Side-chain changes in a minibinder against CheY

The site on chemotaxis protein CheY from Caballeronia posed a problem of mixed chemistry. Its helices and loops put aliphatic and aromatic side chains right beside acidic and basic ones, so a binder had to cover greasy surface without stranding charged groups away from water or a partner.

The target sequence: MGTVLIVDDEPDILYVLELILTERGYRVVKASNGQHGLEQALSVLPDLVLCDWMMPIMDGVGLFWALKRTPKLQAIPVVFMSAAQPPGEVLGAGFLRKPFDMPDLFAVLEQYVRR

The starting design, a helical minibinder of 75 residues: MSAVQKMEALYEQKLRNYPVDDPKRLEFLQMIHNFAKFAHEMAIKRGTAGPEDIARYRTLLADLKENIRKAEAAQ

A model of the two together, with the target as the first chain:
């Protein structure tokens, strides 16, 4: 069973994503910002980070680079979620534009995490 | 509390807490709609929900579509 760390500053989004991913057969760990996300990643060593792009304290880009400079965590794929398309080339392993369909979320996760 | 009852509670919270013209209302309603649509389809396909929960899904999805339309109109 694969472990997904979900990072989003909106508690209700975390709740819905946890319900969806648990129903799909993933183990879910939650964080409310990038700093909390880094702490959880160090504690759990997730198979994938699903991370909101815009967050207070430490945003998704900040979390991505914090993971990359941490040897135990640097290979973990990061998929971003955002209401807006990021500028330029996609950072990380992938990108989901909100509102995304559940099959699109699962297709991205299945590339990196087995259930 | 069933999955559809949890989604109903979340939906009602968003209507209460975000004005119709707040982009966050539209974003949350669209995400809840996509989740509810998937959960409804799976409940039917797998036979894991009784008739009451199926009816709740249908009502919730209809309400979401209407309030998404209102939120879109207010942007």
């Amino acid at each position: 069973m694969g472990t997904v760390l979900i990072v989003d500053d909106e508690p209700d989004i975390l709740y819905v994503l946890e319900l969806i991913l648990t129903e799909r057969g993933y183990r879910v760990v939650k964080a409310s910002n990038g700093q909390h996300g880094l702490e959880q990643a160090l504690s759990v060593l997730p198979d994938l980070v699903l991370c909101d792009w815009m967050m207070p304290i430490m945003d998704g880009v900040g979390l991505f680079w914090a993971l990359k400079r941490t040897p135990k965590l640097q290979a973990i794929p990061v998929v971003f979620m955002s209401a807006a398309q990021p500028p330029g080339e996609v950072l990380g392993a992938g990108f989901l534009r909100k509102p995304f369909d559940m099959p699109d979320l699962f297709a991205v996760l299945e590339q990196y995490v087995r259930r | 509390m069933s999955a559809v009852q949890k989604m109903e509670a979340l939906y009602e919270q968003k209507l209460r807490n975000y004005p119709v013209d707040d982009p966050k209302r539209l974003e949350f309603l669209q995400m809840i709609h996509n989740f509810a649509k998937f959960a409804h389809e799976m409940a039917i396909k797998r036979g894991t929900a009784g008739p009451e929960d199926i009816a709740r899904y249908r009502t919730l999805l209809a309400d979401l579509k209407e309030n998404i339309r209102k939120a879109e109109a207010a942007q």

All the structures and binding outcomes here came from computation, and none from experiment. Each round changed the binder and was compared with the running best, which at first was the starting design.

1. The status of F38I was predicted affinity far below the running best. Phe38, on binder helix 2, had rested against the target's Met102 and Phe106, and with isoleucine the binder could not be placed with confidence. A shorter, branched side chain probably could not cover this hydrophobic patch as the ring had.

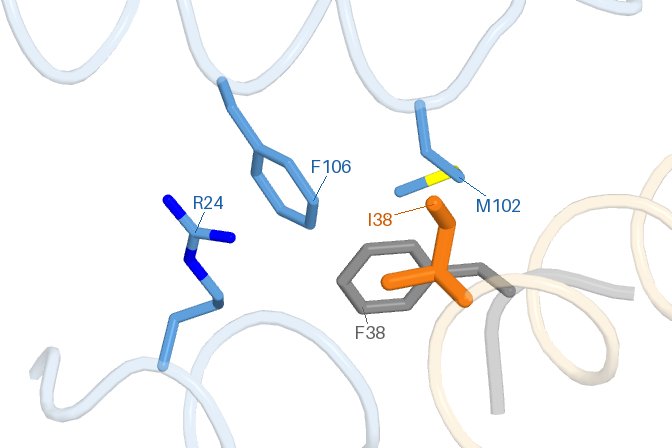
F38I is shown with the old side chain in gray, the new one in orange, and target residues Arg24, Met102 and Phe106 in blue. Only one of the repeated predictions is pictured each time, with dashes for its possible hydrogen bonds; the text follows the consensus of the predictions, so the two can differ.

2. Incorporating M31V reduced predicted affinity. Met31, on binder helix 2, had reached Pro99 and Phe100 in a target loop, whereas valine met the target's Val16 instead. Binder Lys6 also lost target Leu19. Methionine's length seems to have been what let this position reach the loop.

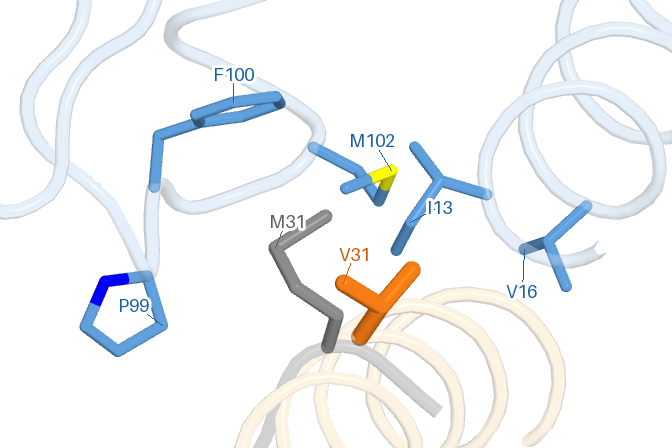
M31V is shown among target residues Ile13, Val16, Pro99, Phe100 and Met102.

3. What F28I produced was essentially unaltered binding in the model. Phe28, on binder helix 2, had lain against target Glu10 and Ile13. Isoleucine kept Ile13 and traded Glu10 for the target's Asp12, which suggested that a ring was not essential here. Phe28 stayed.

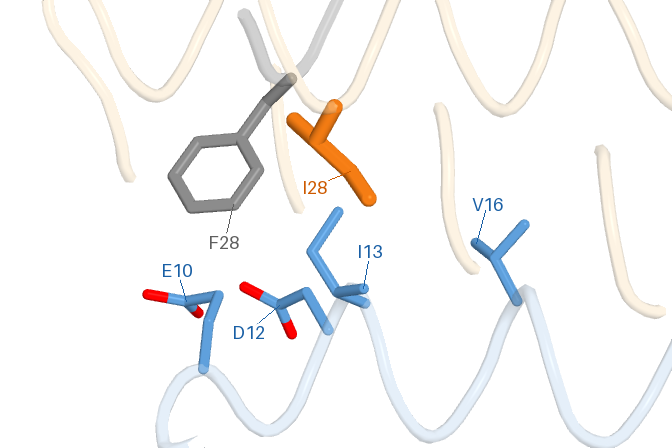
F28I is shown with target residues Glu10, Asp12, Ile13 and Val16.

4. N34D left computed affinity diminished versus the running best. Asn34, on binder helix 2, had hydrogen-bonded to the backbone of target Phe100, and the aspartate variant gave no reliable bound arrangement. Aspartate lacks the amide's hydrogen-bond donor, and its short side chain may have held a negative charge uncomfortably close to the target loop.

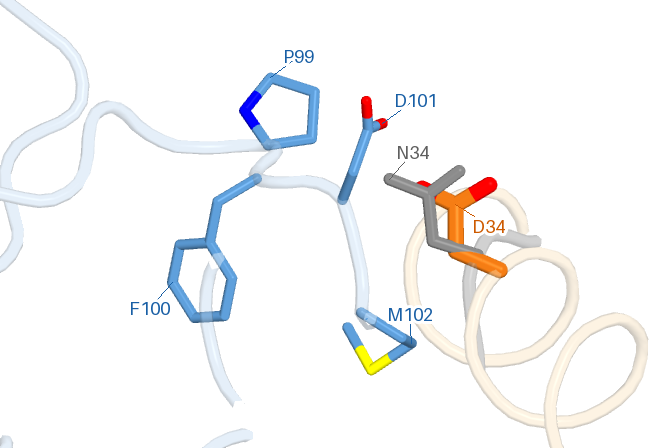
N34D is shown beside target residues Pro99, Phe100, Asp101 and Met102.

5. Incorporating K14Q did not appreciably alter predicted affinity. Lys14, on binder helix 1, had leaned on target Asp12 and formed a salt bridge with it, while glutamine only grazed that residue. The ion pair apparently added little, as often happens when water competes for both charges. The change was not kept.

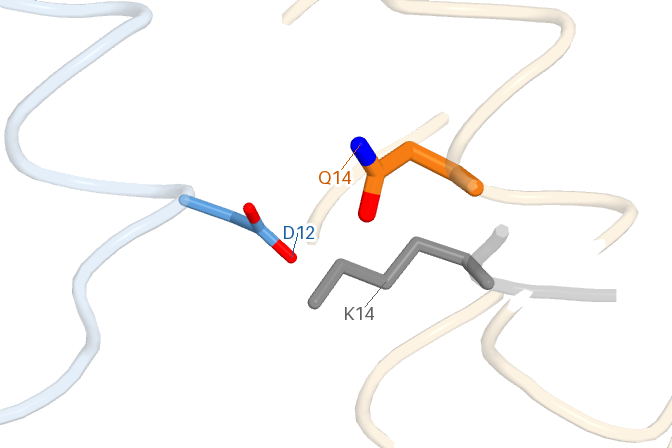
K14Q is shown next to the target's Asp12.

6. What N34E produced was modelled binding on a par with the running best. Glutamate gave up the hydrogen bond to target Phe100 and lay against target Asp101, while binder Lys6 and Leu10 lost target Leu19 and Val16, respectively. The missing bond alone therefore could not explain round 4, and perhaps the longer side chain let the charge find a better position. Asn34 stayed.

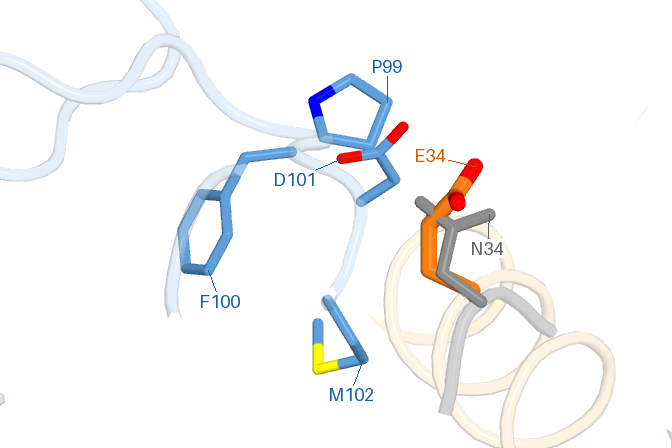
N34E is shown beside target residues Pro99, Phe100, Asp101 and Met102.

7. The status of L10H with E27L was predicted affinity greatly improved over the running best. On binder helix 1, Leu10 had touched target Asp12 and Val16, whereas histidine hydrogen-bonded to Asp12 and lay against target Tyr15. On helix 2, Glu27 had formed a salt bridge with target Lys98, and leucine instead nestled against Lys98 and neighbouring Pro99, both of which offer hydrocarbon surface. Binder Met7 and Ile32 gained target Val16, while binder Phe28 lost target Ile13. Either change could have driven the gain, and both were carried forward.

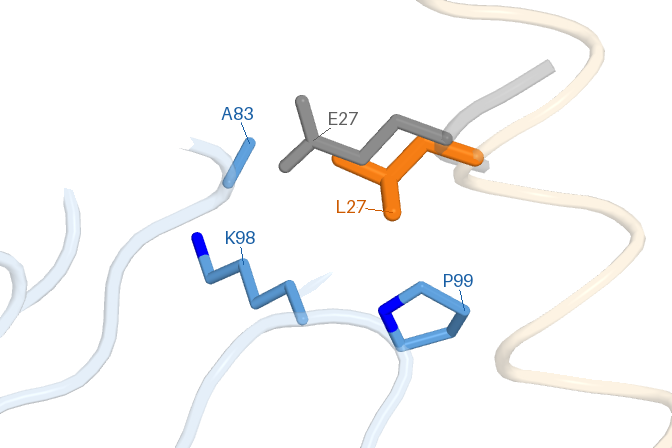
E27L is shown with target residues Ala83, Lys98 and Pro99.

8. Incorporating K14L left expected affinity about where it was. Leucine still touched target Asp12 but could not form the salt bridge. Nearby contacts shuffled, with binder Phe28 and Met31 gaining target Ile13 and binder Phe38 losing target Pro103, among other shifts. As in round 5, the charge looked dispensable, though Lys14 remained.

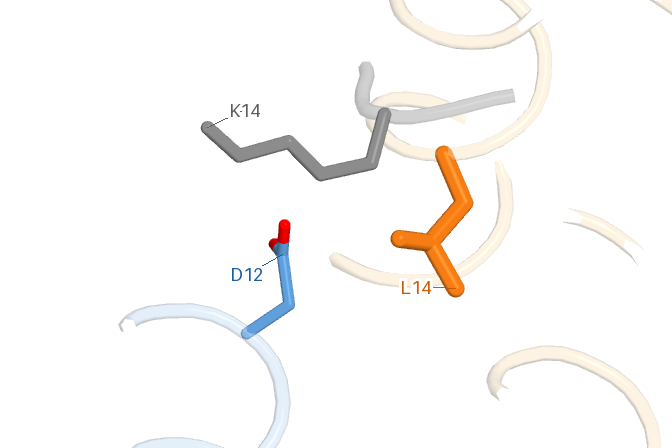
K14L is shown next to the target's Asp12.

9. What H10F and F38I produced together was weaker predicted binding. Binder Phe10 spread over target Asp12, Tyr15 and Val16 but lacked histidine's hydrogen bond. Binder Ile38 held target Met102 and let go of Pro103 and Phe106. Round 1 made F38I a reasonable suspect, but the pairing left the effect of H10F unresolved.

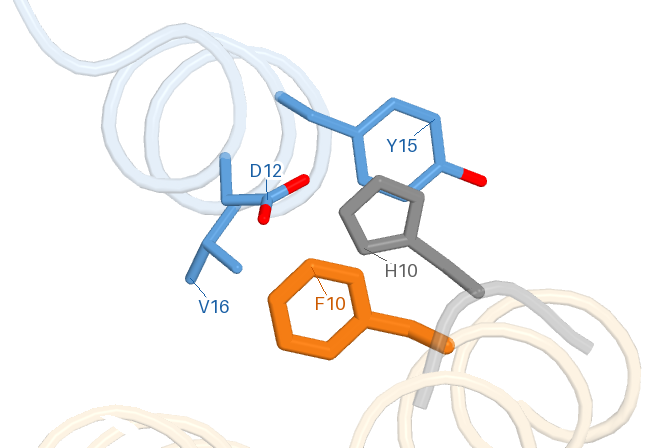
H10F is shown with target residues Asp12, Tyr15 and Val16.

10. With H10Y and L27S, computed affinity fell below the running best. Binder Tyr10 preserved both a hydrogen bond to target Asp12 and contact with target Tyr15. Binder Ser27 abandoned the target's Lys98 and Pro99 and merely brushed its Ile13, and the salt bridge from binder Lys24 to target Glu10 disappeared. Losing the leucine's hydrophobic contact was a plausible cause, although neither change was tested alone.

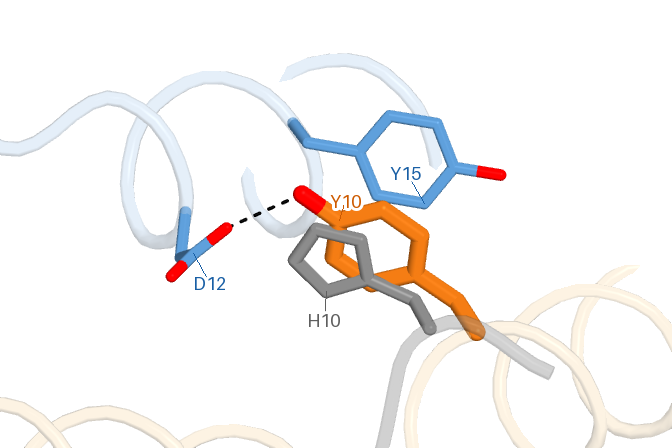
H10Y is shown with target residues Asp12 and Tyr15.

11. Incorporating Q30F sharply reduced predicted affinity. Glutamine and phenylalanine at this position on binder helix 2 both sat against target Pro99. Elsewhere, binder Met31 gained target Ile13 and binder Met7 lost target Val16. These modest shifts did not explain so large a drop.

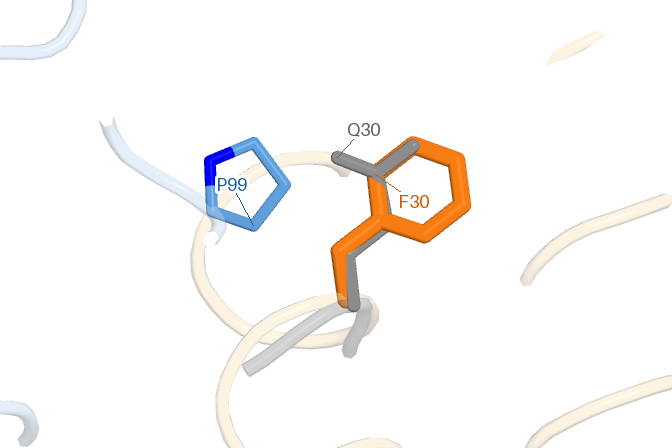
Q30F is shown beside the target's Pro99.

12. What F35A produced was much tighter binding in the model. Phe35, on binder helix 2, had contacted target Ile20 and Met102, and alanine kept only Ile20. However, binder Phe38 now reached target Ile20 and Arg24, and binder Met31 gained target Ile13, although binder Met7 lost target Val16. The bulky ring had probably kept its neighbours from settling onto the target. F35A joined the running best.

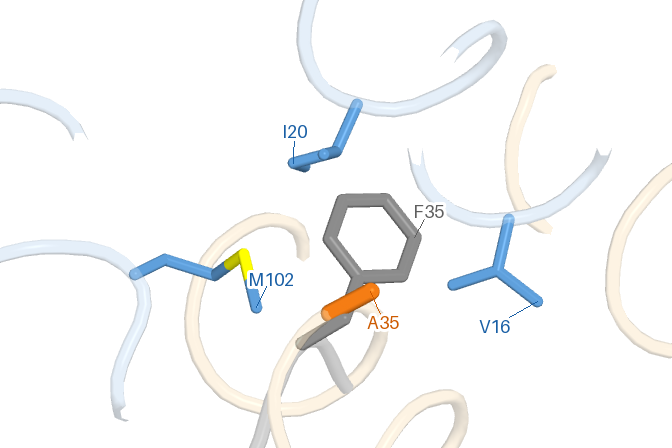
F35A is shown among target residues Val16, Ile20 and Met102.

13. The status of H10N was predicted affinity greatly diminished versus the running best. Binder His10 had hydrogen-bonded to target Asp12, while asparagine bonded to target Tyr15 instead and stayed against it. Binder Phe38 lost target Ile20, and new contacts from binder Lys6 and Lys14, including the latter's salt bridge to Asp12, did not compensate. Histidine may have had the right reach and shape to engage Asp12 and Tyr15 together.

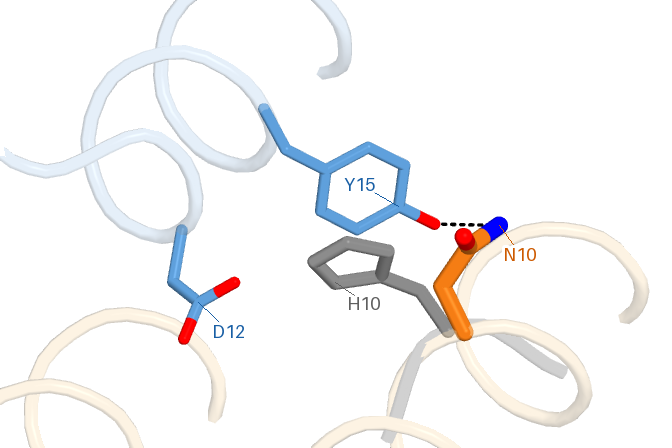
H10N is shown with target residues Asp12 and Tyr15.

14. Incorporating Q30I made no real difference to computed affinity. Isoleucine lay against target Pro99 as glutamine had, and binder Asn34 added contact with target Asp101. A hydrophobic residue was thus tolerated, hinting that the trouble in round 11 lay in the ring's size or shape. Gln30 stayed.

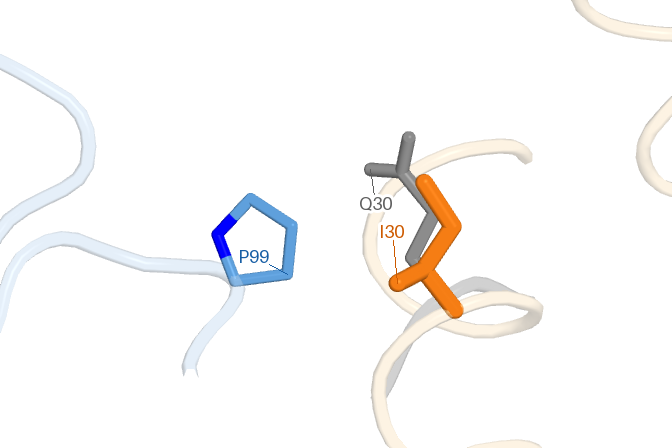
Q30I is shown beside the target's Pro99.

15. What A3H produced was weaker predicted binding. Ala3, near the start of binder helix 1, had touched target Glu23. Histidine kept that contact, reached target Leu19 and hydrogen-bonded to its backbone. Binder His10 added nonbonded contact with target Asp12, while binder Ala35 lost target Ile20. The contacts gave no clear explanation, though taking a polar ring out of water may have cost more than the bond returned.

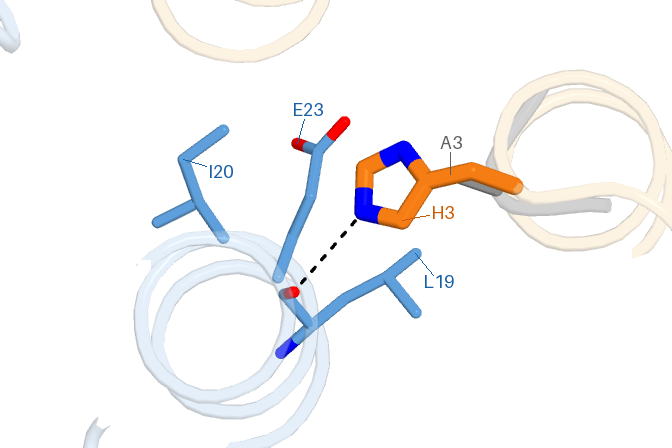
A3H is shown with target residues Leu19, Ile20 and Glu23.

16. A3L raised predicted affinity above the running best. Leucine extended alanine's contact with target Glu23 to include target Leu19, and binder His10 again fitted more closely against target Asp12. Histidine had reached the same residues, so the advantage probably came from meeting Leu19 with a nonpolar side chain. A3L was carried forward.

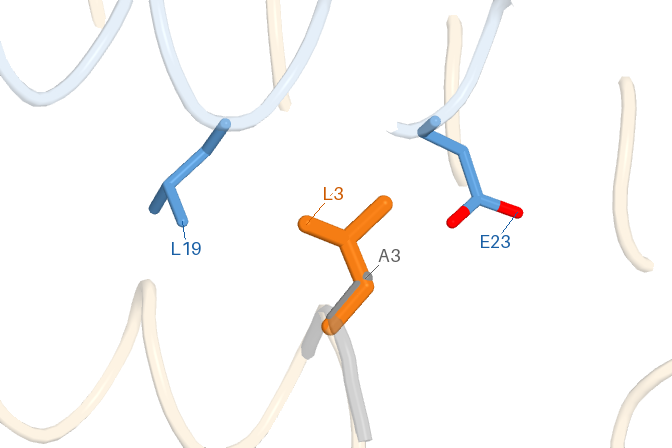
A3L is shown with target residues Leu19 and Glu23.

17. Incorporating I32L did not noticeably alter expected affinity. Both isomers, on binder helix 2, rested against target Val16. Binder Phe28 gained Val16 as well, while binder His10 fitted less closely against target Asp12 and binder Phe38 lost target Arg24. Branching seemed to matter little here, and Ile32 stayed.

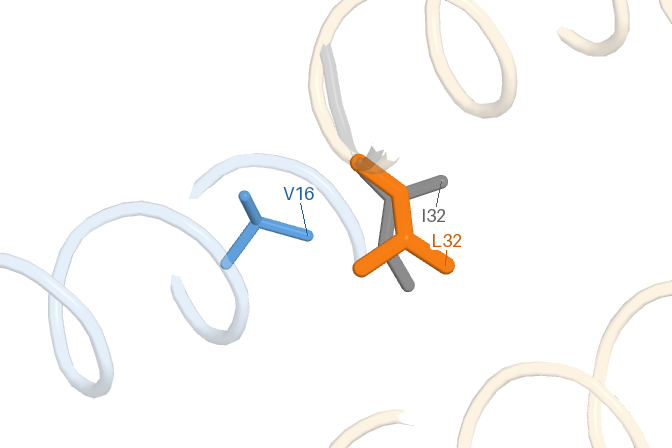
I32L is shown next to the target's Val16.

18. What A35R produced was far weaker binding in the model. Binder Ala35 had only skimmed target Val16, Ile20 and Met102, and with arginine no trustworthy complex emerged. A long, charged side chain presumably found neither room nor a partner among those hydrophobic residues.

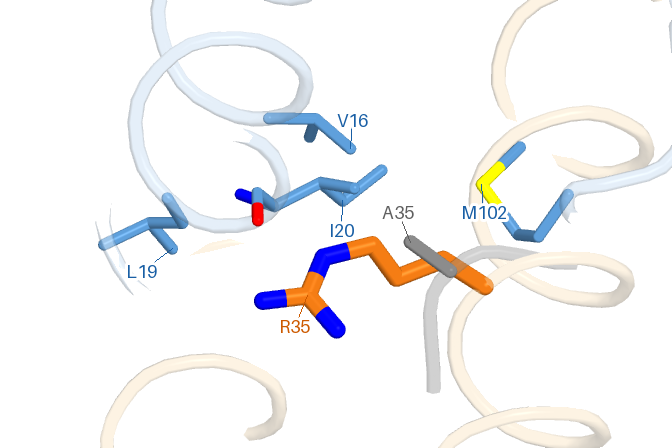
A35R is shown among target residues Val16, Leu19, Ile20 and Met102.

19. The status of A35S was predicted affinity retained from the running best. Like alanine, serine made only glancing contact with target Val16, Ile20 and Met102, while the hydrogen bond from binder His10 moved to the backbone of target Asp12. Small size appeared to be the main requirement at position 35, and alanine was kept.

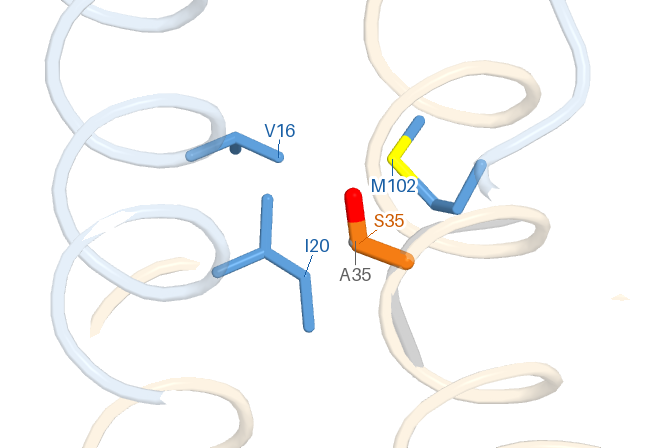
A35S is shown among target residues Val16, Ile20 and Met102.

The best design overall came from round 16 and carried A3L, L10H, E27L and F35A. It was predicted to bind far better than the start, and its interface was modelled with confidence.

Its sequence: MSLVQKMEAHYEQKLRNYPVDDPKRLLFLQMIHNAAKFAHEMAIKRGTAGPEDIARYRTLLADLKENIRKAEAAQ

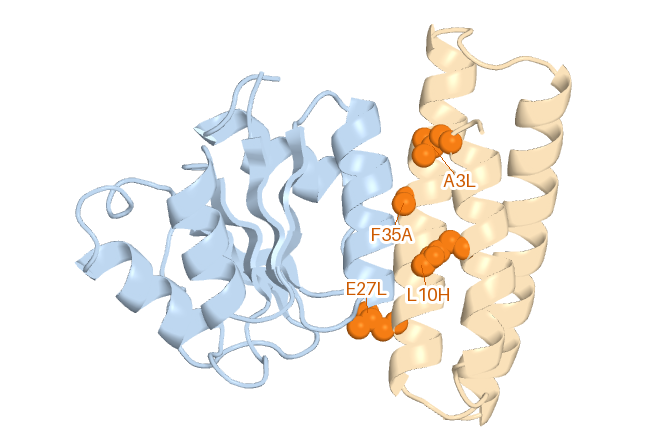
The whole final complex is shown with the target in pale blue, the binder in pale orange, and the side chains that differ from the start as orange spheres.

Taken together, the predictions favored hydrophobic side chains with enough reach along binder helix 2. An aromatic Phe38 covered the target patch around Ile20, Met102 and Phe106, and a long Met31 reached target Pro99 and Phe100. Binder Leu27 lay against target Lys98 and Pro99, although its contribution was never isolated. Binder position 35 did best when small, as alanine or serine, and position 34 accepted asparagine or glutamate beside the target loop.

On binder helix 1, the predictions favored leucine at position 3, against target Leu19, and histidine at position 10, engaging target Asp12 and Tyr15. Binder position 14 did not need its charge, and positions 28 and 32 tolerated the aliphatic replacements tried. The binder residues to avoid, by these predictions, were histidine at 3, asparagine at 10, phenylalanine at 30, valine at 31, aspartate at 34, isoleucine at 38, and a bulky side chain, whether aromatic or charged, at 35.